How does a binder grip a surface made largely of exposed aromatic rings, prolines and aliphatic side chains, while also satisfying the polar backbone beside them? That is the problem posed by this site on a thioredoxin from Enterobacterales, and the candidate is a 126-residue nanobody.

Target sequence: MSELKKYDENNFCEIERYSGVSVVRLYADWCAPCRQSDVFFREFARQLPEDIRTGVVNVILAPTLTWKYDIASIPVTLFFRQGQLVKRAYGPKSISELSRDLMGAKDQQAYH

Starting nanobody: QVQLVESGGGLVQAGGSLRLSCAASGRTSSILTMGWFRQAPGKEREIVGAILLVSDSTYYADSVRGRVTISRDYAQNTVYLQMNSLKPEDTAVYYCAALVAEDGPDGGGQRLKDYWGQGTQVTVSS

A model of the two together, with the target as the first chain:
Amino acid sequence: MSELKKYDENNFCEIERYSGVSVVRLYADWCAPCRQSDVFFREFARQLPEDIRTGVVNVILAPTLTWKYDIASIPVTLFFRQGQLVKRAYGPKSISELSRDLMGAKDQQAYH
Amino acid sequence: QVQLVESGGGLVQAGGSLRLSCAASGRTSSILTMGWFRQAPGKEREIVGAILLVSDSTYYADSVRGRVTISRDYAQNTVYLQMNSLKPEDTAVYYCAALVAEDGPDGGGQRLKDYWGQGTQVTVSS
Repeated sequence: MSELKKYDENNFCEIERYSGVSVVRLYADWCAPCRQSDVFFREFARQLPEDIRTGVVNVILAPTLTWKYDIASIPVTLFFRQGQLVKRAYGPKSISELSRDLMGAKDQQAYH
Repeated sequence: QVQLVESGGGLVQAGGSLRLSCAASGRTSSILTMGWFRQAPGKEREIVGAILLVSDSTYYADSVRGRVTISRDYAQNTVYLQMNSLKPEDTAVYYCAALVAEDGPDGGGQRLKDYWGQGTQVTVSS
């Protein structure tokens, strides 16, 4: 599908309950760096295996998630593993940068 | 900087109503969202609801949906929480919060900061 799944307070539990890896981008429509980098996140997500969940959150429509996850700026890409936030990647990102961040998040099996 | 001051708390009988107010001052033009949280003794702080200032769209937590309404006074930078059909489990300290866009985009992103009021006590007697 050409549209990424949209998460908000009502369905974000799907990310928090998922036992695999999830990658979620937080943005706002008025945010110029968000608009400029949107295409890169969409293409990155399109390339991912089906067992990696992907989606987006419009922080204007879901402000409580910014408070819950202590978000300092947007855009930000959140990487979840086994329902736990393992990385916040702040700023507009290229596909290669996102791929590197994903590899790091997958490798944090037993952080100790 | 943004300062938030809550008022309107107090003691009320079950089934009653209260209206809380949150007055914002300082750099209020940068506020994106204002919301209400509450914390009962021995419990974690939880969201009650929020209002997006650009559109007046509102969100309400399931525990209060249908019993609360968030509104704003555009002239006074004030957000209200109208609570009806109050129950003893609504007893808590209620906090106002604001999500603020700080500085414009710098090419690396848009910064966000949250501000909190001091809280106002609501007590609902059975």

Numbering runs sequentially along each chain, without an antibody scheme. Every structure and outcome here is computed, and none has been confirmed by experiment. Each round makes substitutions in the current lead, the best nanobody so far, and only improvements carry forward.

## Round 1: Y59F

Problem: In CDR2, binder Y59 rests against target E9 and T64. Is Y59F likely to reinforce the interaction?

Solution: No, predicted binding stays about the same. Phenylalanine keeps both contacts, suggesting that the hydroxyl is dispensable.

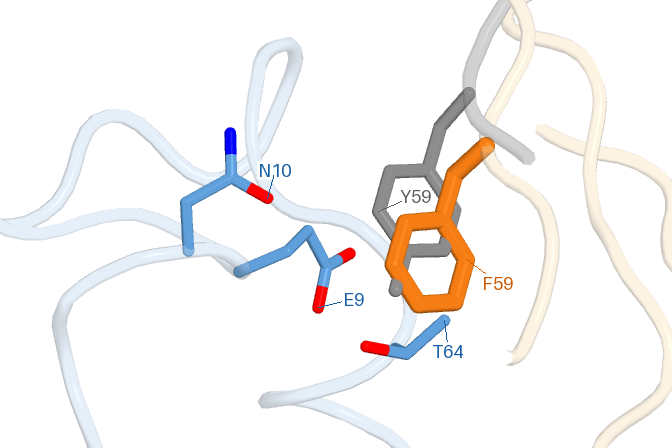
Y59F, with the old side chain gray, the new one orange, and target E9, N10 and T64 blue. Here and below, any dashes link polar atoms that lie close in one sampled model; the discussion ignores those that don't recur across predictions.

## Round 2: A97V+L112S

Problem: In CDR3, A97 touches target W67, and L112 shares a backbone hydrogen bond with target A72. Suppose A97V+L112S is introduced: what happens to binding?

Solution: It is predicted to weaken sharply. No reliable bound structure emerges, and neither substitution can be blamed alone.

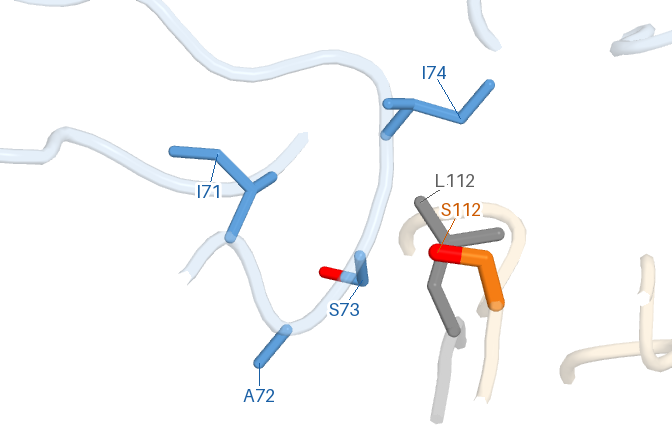
L112S beside target I71, A72, S73 and I74.

## Round 3: T33A+L52I+G109D

Problem: Binder T33 meets target P63 and W67, binder L52 meets I60, L61 and P63, and binder G109 grazes P33, I74, P75 and P92. Is T33A+L52I+G109D favourable?

Solution: It is predicted to be neutral. A33 loses target W67, I52 keeps its partners, and D109 hydrogen-bonds to target S73. Binder L99 and L112 also gain contacts, so gains and losses may cancel.

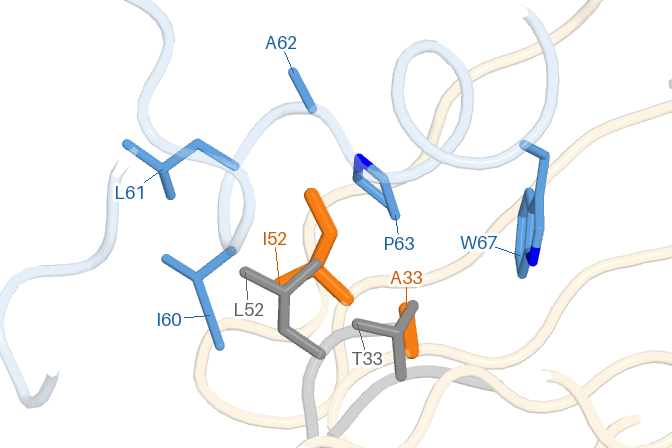
L52I and T33A near target I60, L61, P63 and W67.

## Round 4: T33W+L52S+G109I

Problem: The same three binder residues start with the same contacts. What would you expect from T33W+L52S+G109I?

Solution: Expect roughly unchanged binding. W33 and S52 hydrogen-bond to the target backbone at P63 and I60 respectively, while I109 meets target S73. The new bonds may only offset lost nonpolar contact.

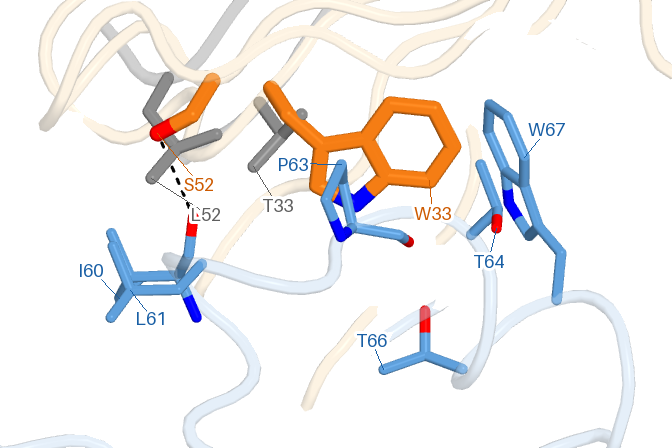
T33W and L52S near target I60, P63, T64 and W67.

## Round 5: Y59A+G108W+L112T

Problem: Binder Y59 touches target E9 and T64, G108 skims target G91 and P92, and L112 bonds to target A72. Is Y59A+G108W+L112T likely to reinforce the interaction?

Solution: No, the prediction is far weaker, with no trustworthy placement of the binder. As in round 2, a small polar residue replaces L112, which is suggestive but does not isolate the cause.

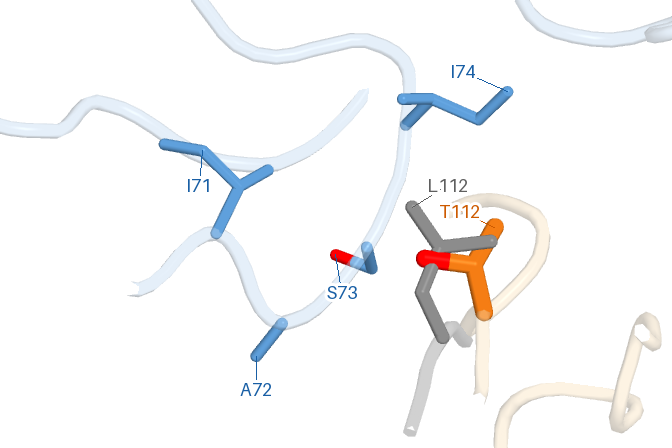
L112T beside target I71, A72, S73 and I74.

## Round 6: L32W

Problem: In CDR1, L32 lies against target W30 and I60. Suppose it undergoes L32W: what happens?

Solution: Predicted binding changes little. Tryptophan keeps target I60 and exchanges W30 for V59 and P63, apparently an even trade.

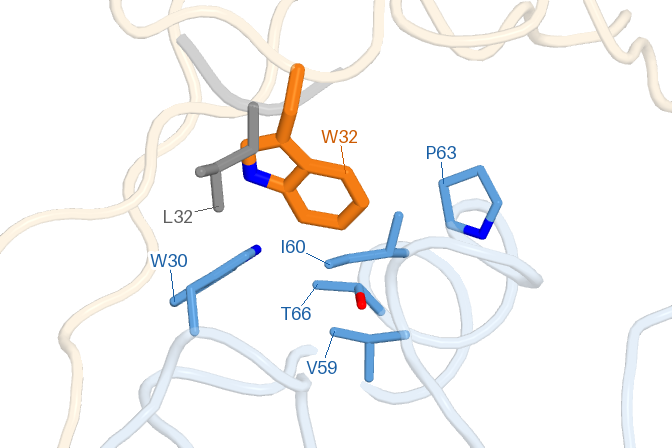
L32W among target W30, V59, I60 and P63.

## Round 7: T33A+G108D+Q110V

Problem: Binder T33 touches target P63 and W67, and G108 skims target G91 and P92. Binder Q110 sits against target W30, C31 and I74, pairing backbones with I74. Is T33A+G108D+Q110V favourable?

Solution: Yes, predicted binding improves, and this becomes the current lead. V110 preserves glutamine's contacts and backbone bond, A33 keeps only P63, and D108 stays peripheral. Binder L99 and L112 gain target P63 and T66 respectively. Valine plausibly suits its nonpolar surroundings, but the three substitutions share the credit.

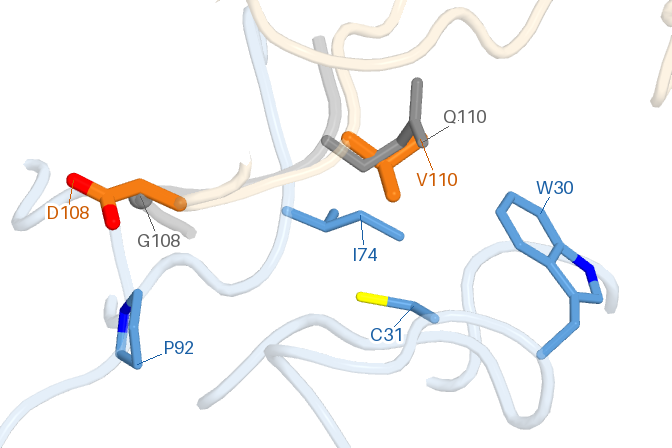
Q110V and G108D with target W30, C31, I74 and P92.

## Round 8: A33V+L99F+D108Y

Problem: Binder A33 touches target P63, L99 spans target P63 and W67, and D108 hovers near target P33, P75, G91 and P92. What would you expect from A33V+L99F+D108Y?

Solution: Expect much weaker binding. V33 reaches target W67, F99 trades target P63 for T66, and Y108 meets target Y90 and G91. Binder A50 loses its contact with W67, so added bulk may disturb the fit around that ring.

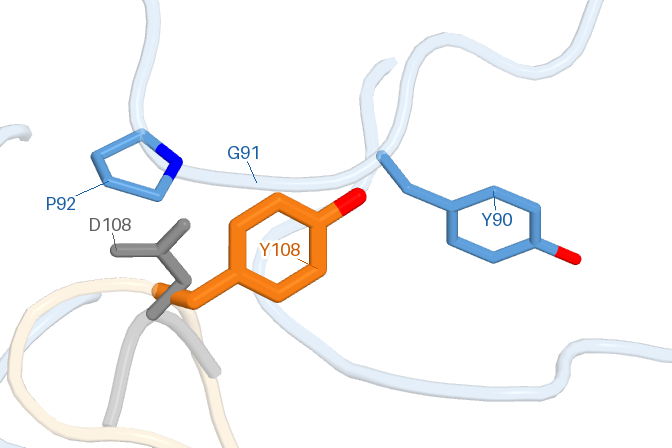
D108Y beside target Y90, G91 and P92.

## Round 9: Y59F+G107R

Problem: Binder Y59 still meets target E9 and T64, while G107 brushes target P33. Is Y59F+G107R likely to reinforce the interaction?

Solution: No, it is predicted to stay much as it is. F59 retains both partners, and R107 only grazes target P92, probably too lightly to matter.

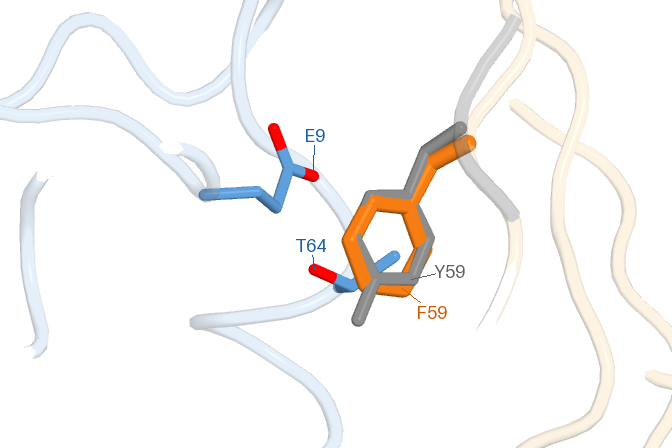
Y59F beside target E9 and T64.

## Round 10: L99D

Problem: Binder L99 nestles against target P63 and W67. Suppose L99D is introduced: how does binding respond?

Solution: It is predicted to weaken greatly, and the complex can no longer be modelled with confidence. Aspartate probably removes hydrophobic packing while forcing a charge against two nonpolar rings.

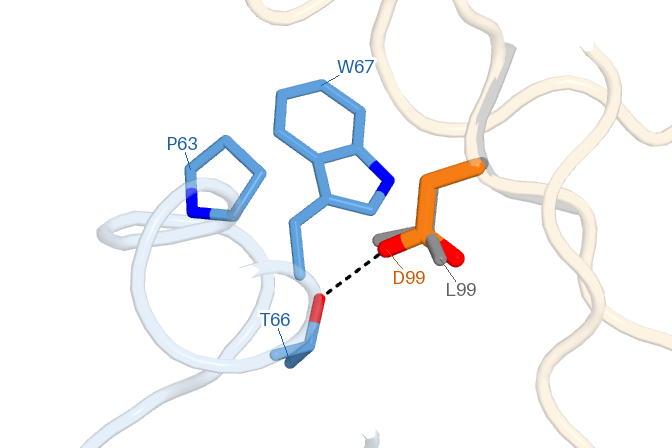
L99D near target P63, T66 and W67.

## Round 11: D108N

Problem: Binder D108 makes only glancing contact with target P33, P75, G91 and P92. Is D108N a favourable change?

Solution: The prediction is neutral. Asparagine remains at the fringe, near G91 and P92, so the negative charge seems unnecessary.

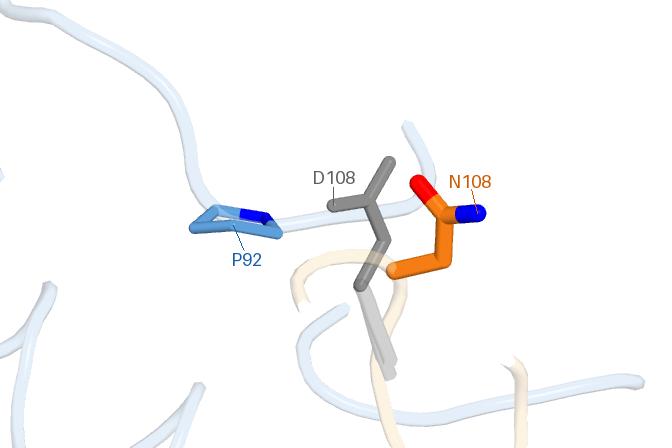
D108N near target P92.

## Round 12: D114T

Problem: In CDR3, D114 hydrogen-bonds to target W67. What would you expect from D114T?

Solution: Expect stronger binding, and D114T joins the current lead. Threonine keeps the hydrogen bond and also leans on the tryptophan, probably helped by its methyl group. Losing the charge may help too, since D114 lies near the acidic target D70 in the starting model.

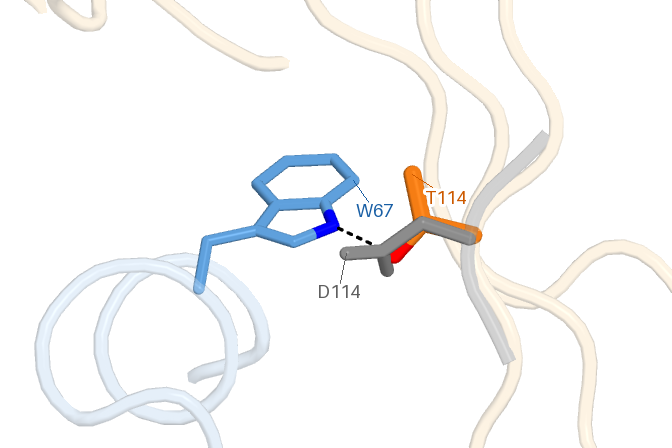
D114T beside target W67.

## Round 13: L52I+Y59V

Problem: Binder L52 now touches target L61 and P63, and Y59 touches target E9 and T64. Is L52I+Y59V likely to reinforce the interaction?

Solution: Yes, predicted binding strengthens, and both substitutions carry forward. I52 retains only P63, and V59 keeps both partners. Binder A97 and L112 gain target W67 and I71 respectively. The beta-branched side chains may let the nanobody settle better, though neither is tested alone.

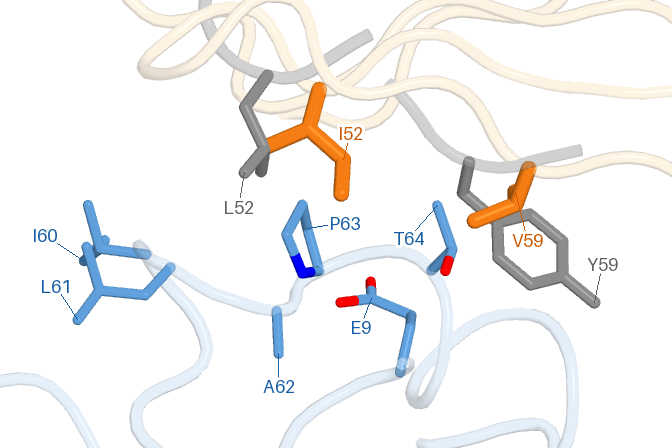
L52I and Y59V with target E9, L61, P63 and T64.

## Round 14: V54Y

Problem: In CDR2, V54 contacts target L61. Suppose V54Y is introduced: what happens?

Solution: Little change is predicted. Tyrosine also reaches target I60, but that extra contact apparently adds little.

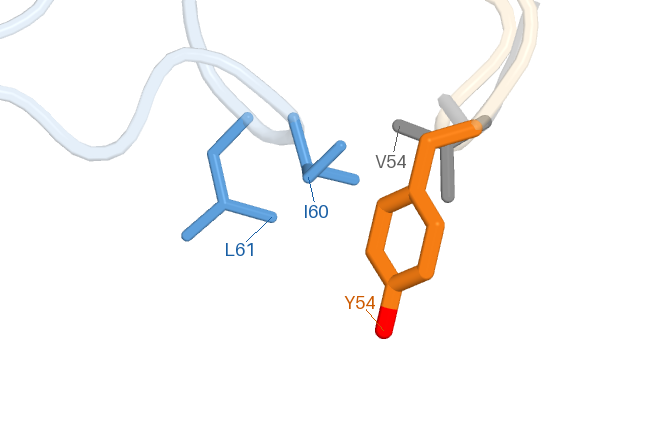
V54Y beside target I60 and L61.

## Round 15: L99E+G109P+L112Y

Problem: Binder L99 meets target P63 and W67, and G109 grazes target P33, I74 and P75. Binder L112 touches target T66 and I71 and bonds to A72. Is L99E+G109P+L112Y favourable?

Solution: No, it is predicted to be strongly unfavourable, with no dependable bound structure. An acid at position 99 echoes round 10 and could suffice, though a rigid proline or bulky tyrosine may contribute.

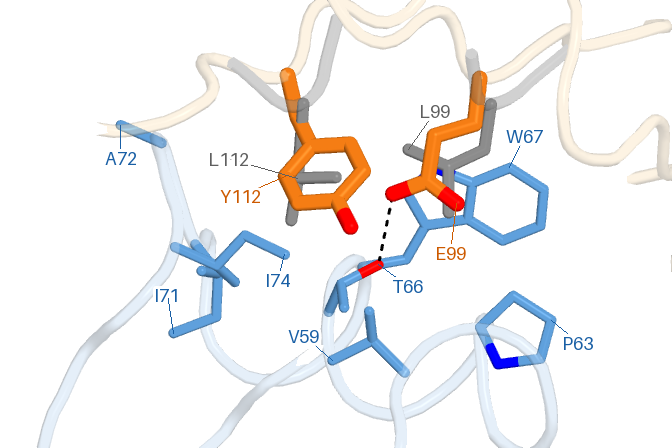
L112Y and L99E near target P63, T66, W67, I71 and A72.

## Round 16: L32F

Problem: Binder L32 now lies against target I60 and P63. What would you expect from L32F?

Solution: Expect stronger binding, so L32F is kept. F32 contacts only I60, while binder I52 and L99 regain target L61 and T66 respectively. A subtle reseating may be responsible. The contacts do not clearly explain why phenylalanine helps when tryptophan, tried on an earlier lead, does not.

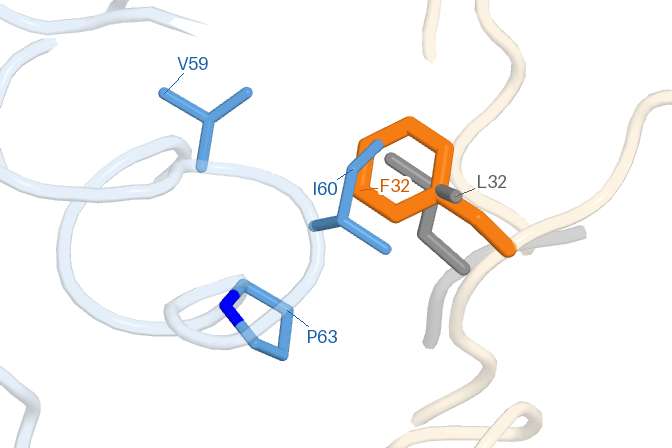
L32F near target V59, I60 and P63.

## Round 17: V59N

Problem: Binder V59 rests against target E9 and T64. Is V59N likely to reinforce the interaction?

Solution: No, predicted binding is about the same. Asparagine hardly reaches either residue, suggesting that close contact here is optional.

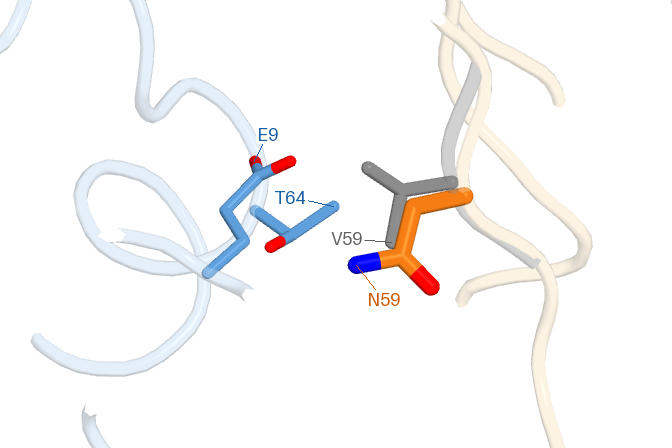
V59N beside target E9 and T64.

## The resulting design

The best design comes from round 16 and carries L32F+T33A+L52I+Y59V+G108D+Q110V+D114T. It is predicted to bind far better than the starting nanobody, with a confidently modelled interface.

Final sequence: QVQLVESGGGLVQAGGSLRLSCAASGRTSSIFAMGWFRQAPGKEREIVGAIILVSDSTVYADSVRGRVTISRDYAQNTVYLQMNSLKPEDTAVYYCAALVAEDGPDGDGVRLKTYWGQGTQVTVSS

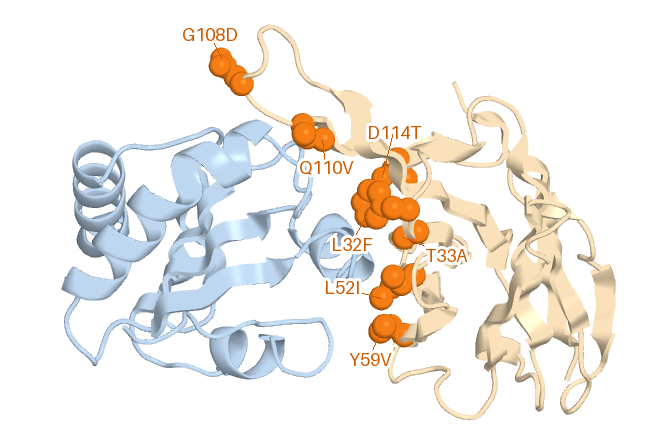
The final complex, with the target pale blue, the binder pale orange, and side chains that differ from the start as orange spheres.

## What this target wants

The predictions favour a closely fitted, mostly nonpolar surface around target P63 and W67. Binder L99 spans both, while framework F37 and I47 and CDR3 A97 also meet W67. At position 114, threonine is preferred to aspartate, offering both packing and a hydrogen bond. Phenylalanine at 32 covers target I60, and compact A33 and I52 meet P63, although those two appear only in combined substitutions.

A second anchor comes from backbone hydrogen bonds, joining binder V110 to target I74 and binder L112 to target A72. The best design has aliphatic side chains at both positions. Binder positions 54, 59 and 107 tolerate some variety, and 108 accepts aspartate or asparagine.

Above all, the predictions argue against an acid at position 99. They also caution against enlarging 33, 99 and 108 together, and against replacing L112: every variant that does so fares far worse, though always alongside other substitutions.